Varying a nanobody against a Shewanella antibiotic biosynthesis monooxygenase

The target was an antibiotic biosynthesis monooxygenase from an unclassified Shewanella, possibly just one domain of the protein. The binder was a nanobody, numbered here sequentially along its chain. Every structure and binding effect below was computed rather than measured.

Target sequence: MNKVTLTGYILVPEAELKAVIEALKVHSQLTKQEPGCLSFSVTQDASNPFKFYVSETFKNQQAFDHHQQRTSHSNWALVSKNVSRHYQFNSLIKD

Starting nanobody sequence: QVQLQESGGGLVQAGGSLRLSCVASGRGANIDTIVWFRQAPGKERKFVAAITGSSAFYAESVKGRFTISRDNAKNTVHLQMNSLKPEDTAVYYCHSMDWSTWDDYWGKGTQVTVSS

Co-folded model of the target and the binder:
Amino acid sequence: MNKVTLTGYILVPEAELKAVIEALKVHSQLTKQEPGCLSFSVTQDASNPFKFYVSETFKNQQAFDHHQQRTSHSNWALVSKNVSRHYQFNSLIKD
Amino acid sequence: QVQLQESGGGLVQAGGSLRLSCVASGRGANIDTIVWFRQAPGKERKFVAAITGSSAFYAESVKGRFTISRDNAKNTVHLQMNSLKPEDTAVYYCHSMDWSTWDDYWGKGTQVTVSS
């Protein structure tokens, strides 16, 4: 019921594009297979090859926290350390 | 529609080696990225190794012991597992995803059992 949605985009340094794309493919597959990941998509901008739109939805806050923990210790974290992130978090928390 | 089939699992003593294969078949099967996961009883599936394009990635627990490689002519990815340990015991799955449709493809898994 309390789904967590992350939407936005990342900007990838030009010198790191190839490495980031390759790591992002693996990161996406790992994320889609996490318990509680309801959806995950990454789309390269049609005009700016260094910009990628990101949309993720998790079953609840616990699933999102587990995702953040796994990600922070992954190869993705290392490869993407210089990527800038421009995210909005939408949580449907009912009081 | 792509189909994945693992092979090469079995029973091996600690310190031994196994070579797993993941064969992709089906019309238009051109697999860019293959990820090996493993799952021990009662545990979550865990990342083992991945190959995408010419780049290989490894979980810390298998670095230096496992090697992933690709034979594009046969649409096959191999996982060479050396210096096996009892904690490597699991069902090993290969997984791929079509990046244009986001469809997931899984093999049925192959059991690896490492005895001490």

The site lay mainly along the target's helical stretch from K18 to Q33, where hydrophobic V26 and L30 sat among charged and polar residues. N75 flanked it on one side, and a strand carrying F40, S41 and V42 on the other.

In the starting model, the binder's CDR1 paired D32 with target K25, while CDR2 covered target E22, A23 and V26. CDR3 reached from target K25 to K32 and across to the strand, and framework residues F37, F47 and W106 covered target L30 and Q33. Each variant was built on, and compared with, the best design so far, called the working design.

The first variant carried S96->Y in CDR3, and its predicted effect on binding was an improvement. Serine and tyrosine both only grazed target Q29, so the contacts did not explain the gain. Y96 entered the working design.

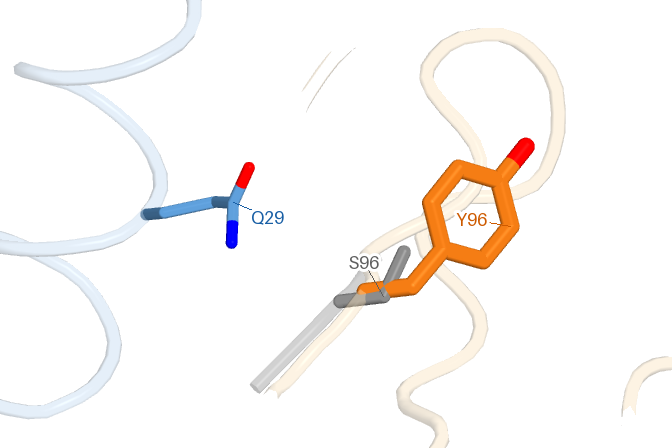
S96->Y is shown near target Q29, with the old side chain in gray, the new one in orange and target residues in blue. Here and below, any dashes link polar atoms that lie close in one sampled model; some don't hold up in repeat predictions, and the text doesn't count them.

The next variant, carrying D32->N, T33->N, T52->V and M97->F, greatly underperformed the working design in predicted binding. No reliable binding arrangement emerged. The changes removed the charge facing target K25, altered the residue beside it, took away a hydroxyl near target E22 and V26, and put a rigid ring where flexible methionine had fitted against target S28, Q29 and K32. This variant could not separate their effects, and it was set aside.

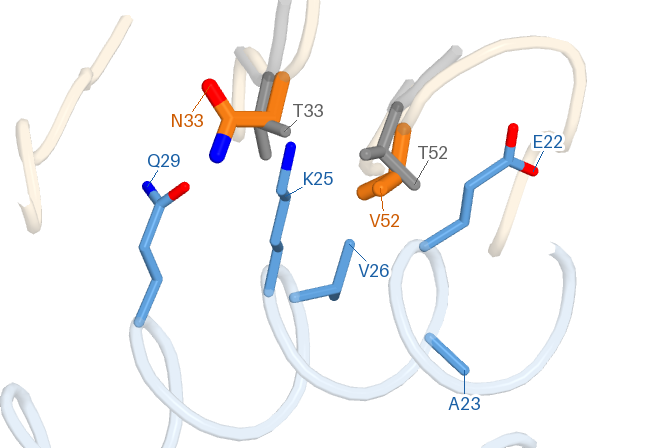
T52->V and T33->N are overlaid on the earlier pose, near target E22, K25, V26 and Q29.

T33->N on its own was expected to weaken binding severely. Again the nanobody could not be placed with confidence, so this change might have sufficed to cause the previous loss. T33 had only brushed target K25, V26 and Q29, which suggested that its role lay in shaping CDR1 or fitting a tight space. Threonine stayed.

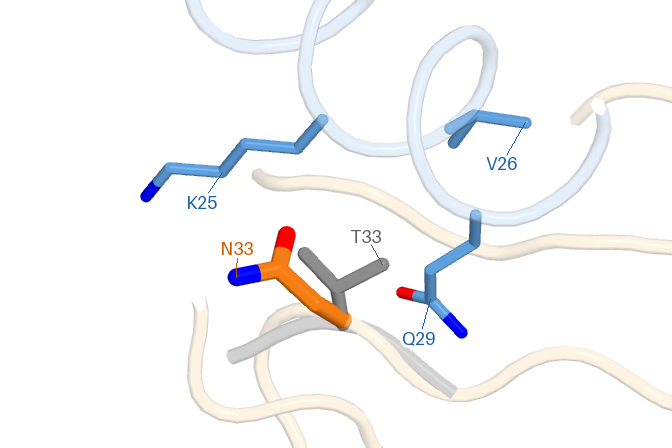
T33->N is overlaid on the earlier pose, beside target K25, V26 and Q29.

The computed effect of T52->A in CDR2 was a large improvement. Threonine had rested against target E22 and V26, whereas alanine met only E22. Its neighbours gained, however: binder S55 added a backbone hydrogen bond to E22, and binder F57 now leaned on E22 too. The smaller side chain probably let the loop settle closer to the helix. A52 joined Y96 in the working design.

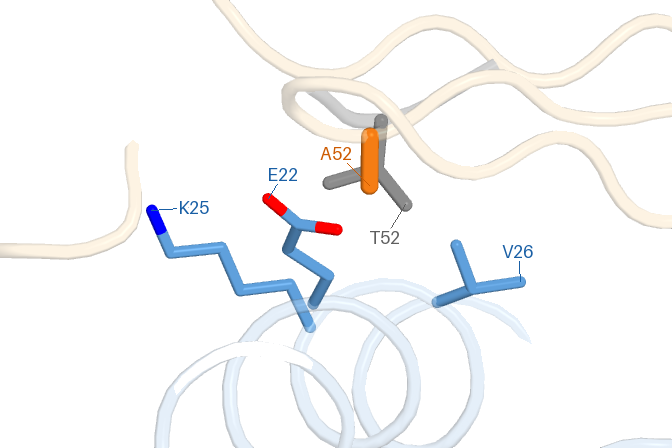
T52->A is shown with target E22, K25 and V26.

A variant carrying D104->E in CDR3 roughly matched the working design in modelled binding. D104 had started out paired with target K32, but by now it was hydrogen-bonded to target Q33. Glutamate kept the same charge and the same bond, apparently gaining nothing from its extra length. D104 was retained.

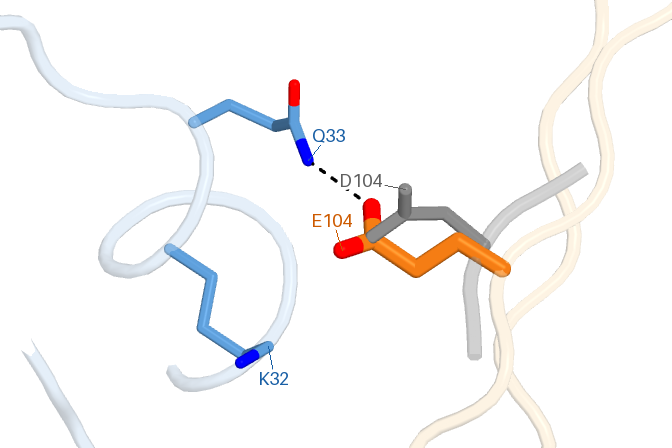
D104->E is shown with target K32 and Q33.

A52->E was expected to weaken binding greatly. Glutamate still touched target E22 and added a salt bridge to target K25, but binder F57 lost its contact with E22. A long acidic side chain probably crowded the loop and repelled E22, costing more than the salt bridge returned. Together with the threonine result, this suggested that position 52 needed to be small, and alanine stayed.

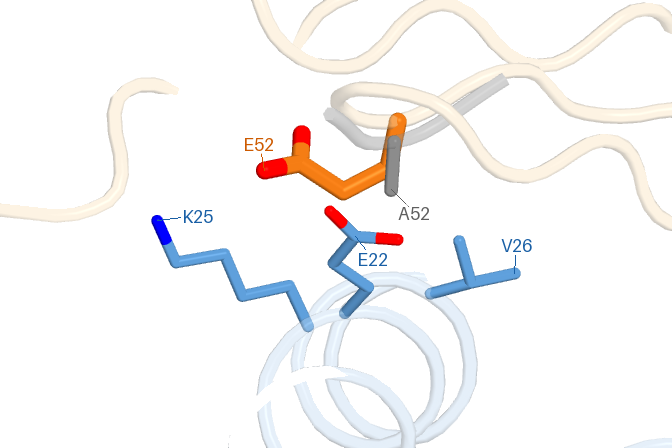
A52->E is shown with target E22, K25 and V26.

T33->N was tried again, now alongside A52, and its predicted effect was a large reduction in binding. As before, swapping out threonine's light contacts with target K25, V26 and Q29 left no dependable model of the complex. The gain in CDR2 did not compensate, and the change was dropped.

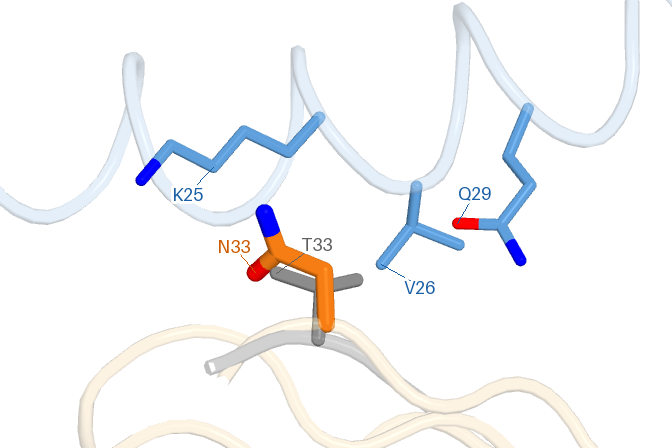
T33->N is laid onto the pose of the A52 design, near target K25, V26 and Q29.

The variant with F57->L in CDR2 fell far short of the working design in computed binding. Phenylalanine had spanned target E22, A23, V26 and N75, while leucine reached only V26 and N75. Binder S55 also lost its backbone bond and close fit to E22, and binder W99 lost touch with target S28. New bonds from binder W102 and D104 to target K32 did not make up for this. The broad ring seemed to seat CDR2 in a way that hydrophobicity alone could not, so F57 stayed.

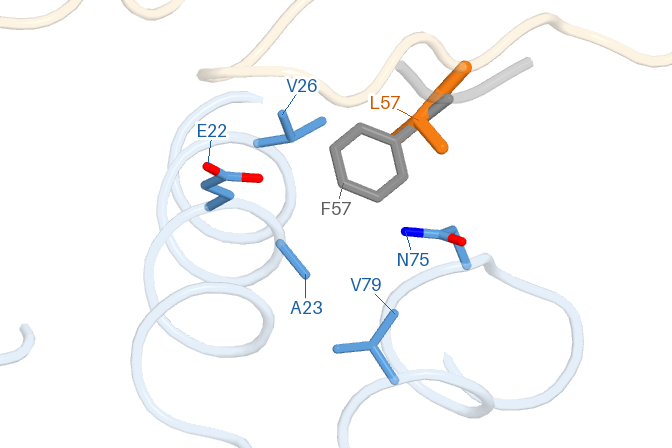
F57->L is shown with target E22, A23, V26, N75 and V79.

T33->D was expected to weaken binding. Where threonine had made only glancing contacts, aspartate lay against target K25 and formed a salt bridge with it. But binder D32 lost its own bridge to K25, and binder H95 lost a backbone hydrogen bond to target Q29. The new acid appeared to take over its neighbour's partner while disturbing the local fit. It was not kept.

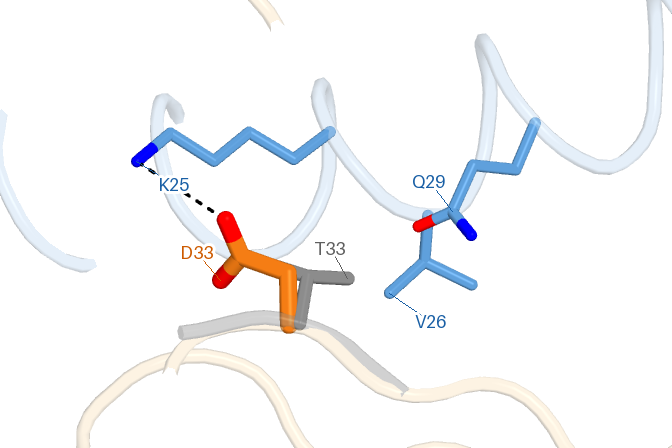
T33->D is shown with target K25, V26 and Q29.

The modelled effect of T33->Q was a large reduction in binding. The nanobody adopted a different pose, with glutamine against target Q44 and hydrogen-bonded to the backbone of target D45, away from threonine's old neighbours on the helix. Those new contacts were best read as a sign that the original arrangement had been disrupted. T33 remained.

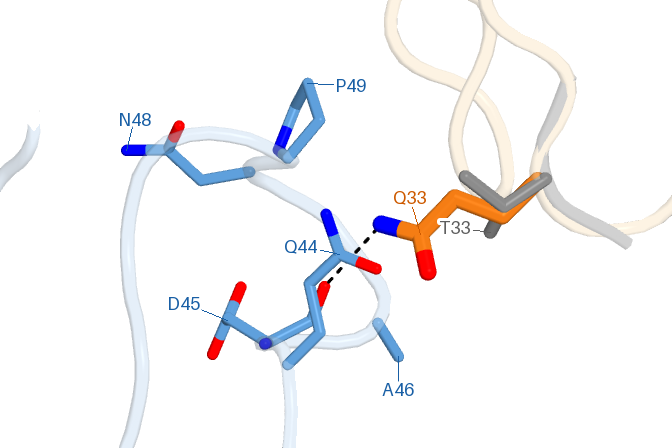
T33->Q is shown near target Q44, D45 and A46, with the old binder laid onto the new pose.

The variant carrying F57->S underperformed the working design in predicted binding. Serine touched only target N75, giving up the ring's coverage of E22, A23 and V26. This again pointed to a need for a broad side chain, although the contacts at this position did not explain why serine cost less than leucine. F57 was retained.

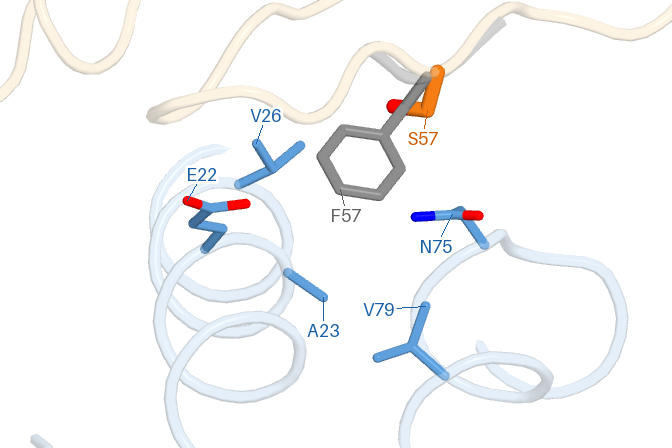
F57->S is shown with target E22, A23, V26, N75 and V79.

S55->D in CDR2 was expected to weaken binding sharply. Serine had nestled against target E22, hydrogen-bonding through both side chain and backbone. With aspartate, no trustworthy pose was found. Replacing a hydrogen-bond donor with a negative charge right beside a glutamate was the likely cause, and serine stayed.

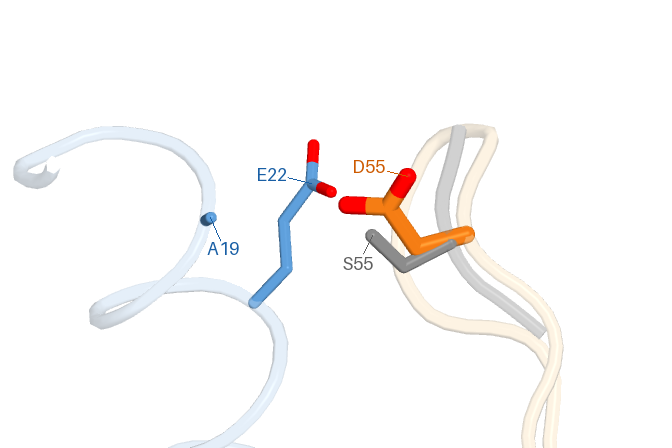
S55->D is overlaid on the earlier pose, beside target A19 and E22.

The combined effect of T33->I, S54->F, Y58->W and Y96->E was a large predicted reduction in binding. Isoleucine pressed against target K25. Phenylalanine traded serine's hydrogen bond to target K18 for a nonpolar contact, keeping the backbone bond to E22. Tryptophan preserved a backbone bond to target N75, and position 96 still only skimmed target Q29. Elsewhere, binder D32 lost its bridge to K25, and binder H95 lost its backbone bond to Q29 and its contact with target Q33. The losses resembled those with D33, but no single change could be blamed, and none was kept.

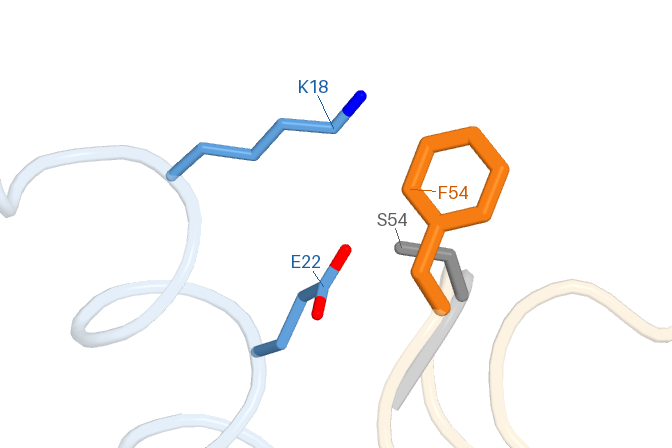
S54->F is shown with target K18 and E22.

A variant carrying D32->P, S54->R, S55->D and F57->L performed far below the working design in computed binding. It yielded no convincing pose. D55 and L57 had each been damaging alone, which could account for the result. Proline also removed the partner of target K25, and arginine put a positive charge near target K18, but their separate costs remained unknown. The working design was unchanged.

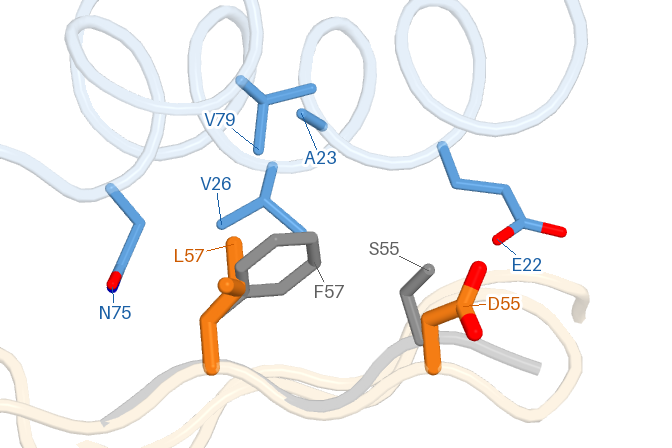
F57->L and S55->D are overlaid on the earlier pose, near target E22, A23, V26 and N75.

Together, T33->S, V35->W, S55->A and D104->E were expected to weaken binding greatly. The nanobody's placement was again uncertain. Serine lacked threonine's methyl group, tryptophan added considerable bulk where valine had met target Q29, and alanine removed the hydroxyl that bonded to target E22. Any of these might have mattered, whereas E104 alone had been neutral. All were discarded.

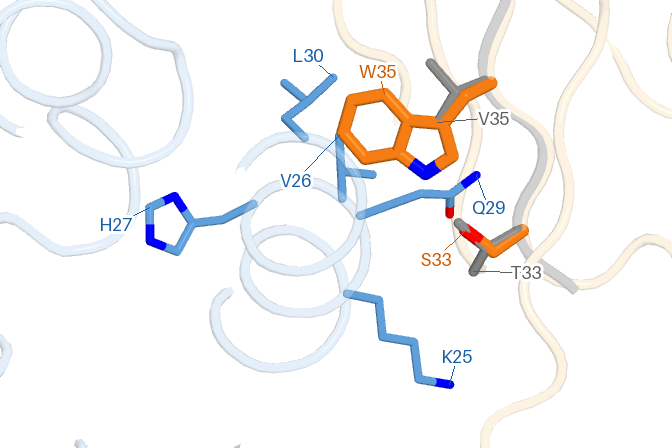
V35->W and T33->S are overlaid on the earlier pose, near target K25, V26, Q29 and L30.

The predicted effect of Y96->S, S100->Q, W102->F and D104->E, all in CDR3, was an improvement. Tryptophan had lain against target S28, K32, F40 and S41. The smaller phenylalanine covered F40, S41 and V42 and made a backbone hydrogen bond to K32. E104 gave up aspartate's bond to target Q33 to lie along K32 and form a salt bridge. Position 96 still barely reached target Q29, and position 100 had no lasting contact before or after. Binder T33 moved against target K25, while binder H95 lost contact with Q33.

A better joint fit around K32 and the strand was a plausible explanation, but no one change could take the credit. E104 had been neutral alone, and restoring S96 undid an earlier gain, so these effects may have depended on their neighbours. All four changes were carried forward.

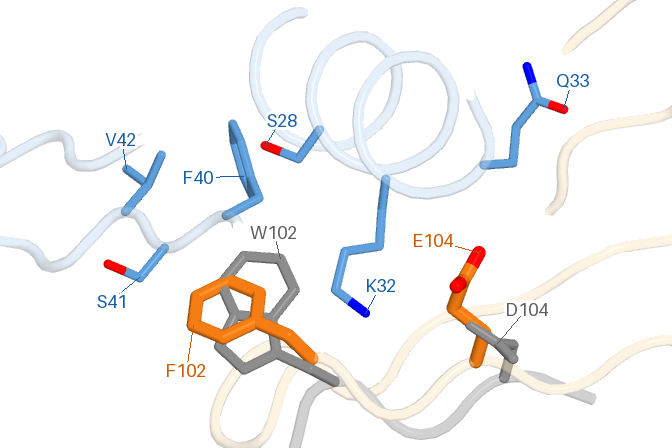
W102->F and D104->E are shown with target S28, K32, Q33, F40, S41 and V42.

That variant was the best overall, with a confidently modelled interface and far better predicted binding than the start. It differed from the starting nanobody by T52->A, S100->Q, W102->F and D104->E.

Final nanobody sequence: QVQLQESGGGLVQAGGSLRLSCVASGRGANIDTIVWFRQAPGKERKFVAAIAGSSAFYAESVKGRFTISRDNAKNTVHLQMNSLKPEDTAVYYCHSMDWQTFDEYWGKGTQVTVSS

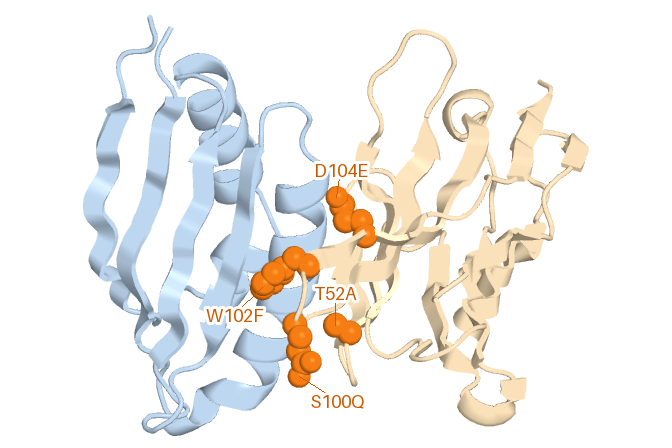
The whole final complex is shown with the target in pale blue, the binder in pale orange and the side chains that differ from the start as orange spheres.

For this target, the predictions favored a compact CDR2 fitted closely around target E22: alanine at binder position 52, serine at 55 to donate hydrogen bonds, and phenylalanine at 57 to cover target A23, V26 and N75. In CDR1 they favored threonine at 33, next to the D32 salt bridge with target K25. In CDR3, the best model had an aromatic ring at 102 against the target's strand and an acid at 104 facing K32. Binder V35, H95, M97 and W99 lined the middle of the helix, and F37, R45, F47 and W106 met target L30 or Q33, although none of these was tested alone.

The predictions disfavored acids at 52 or 55 beside target E22, smaller side chains at 57, and asparagine, aspartate or glutamine at 33. They also argued against adding a salt bridge to target K25 at the expense of contacts that neighbouring residues already made.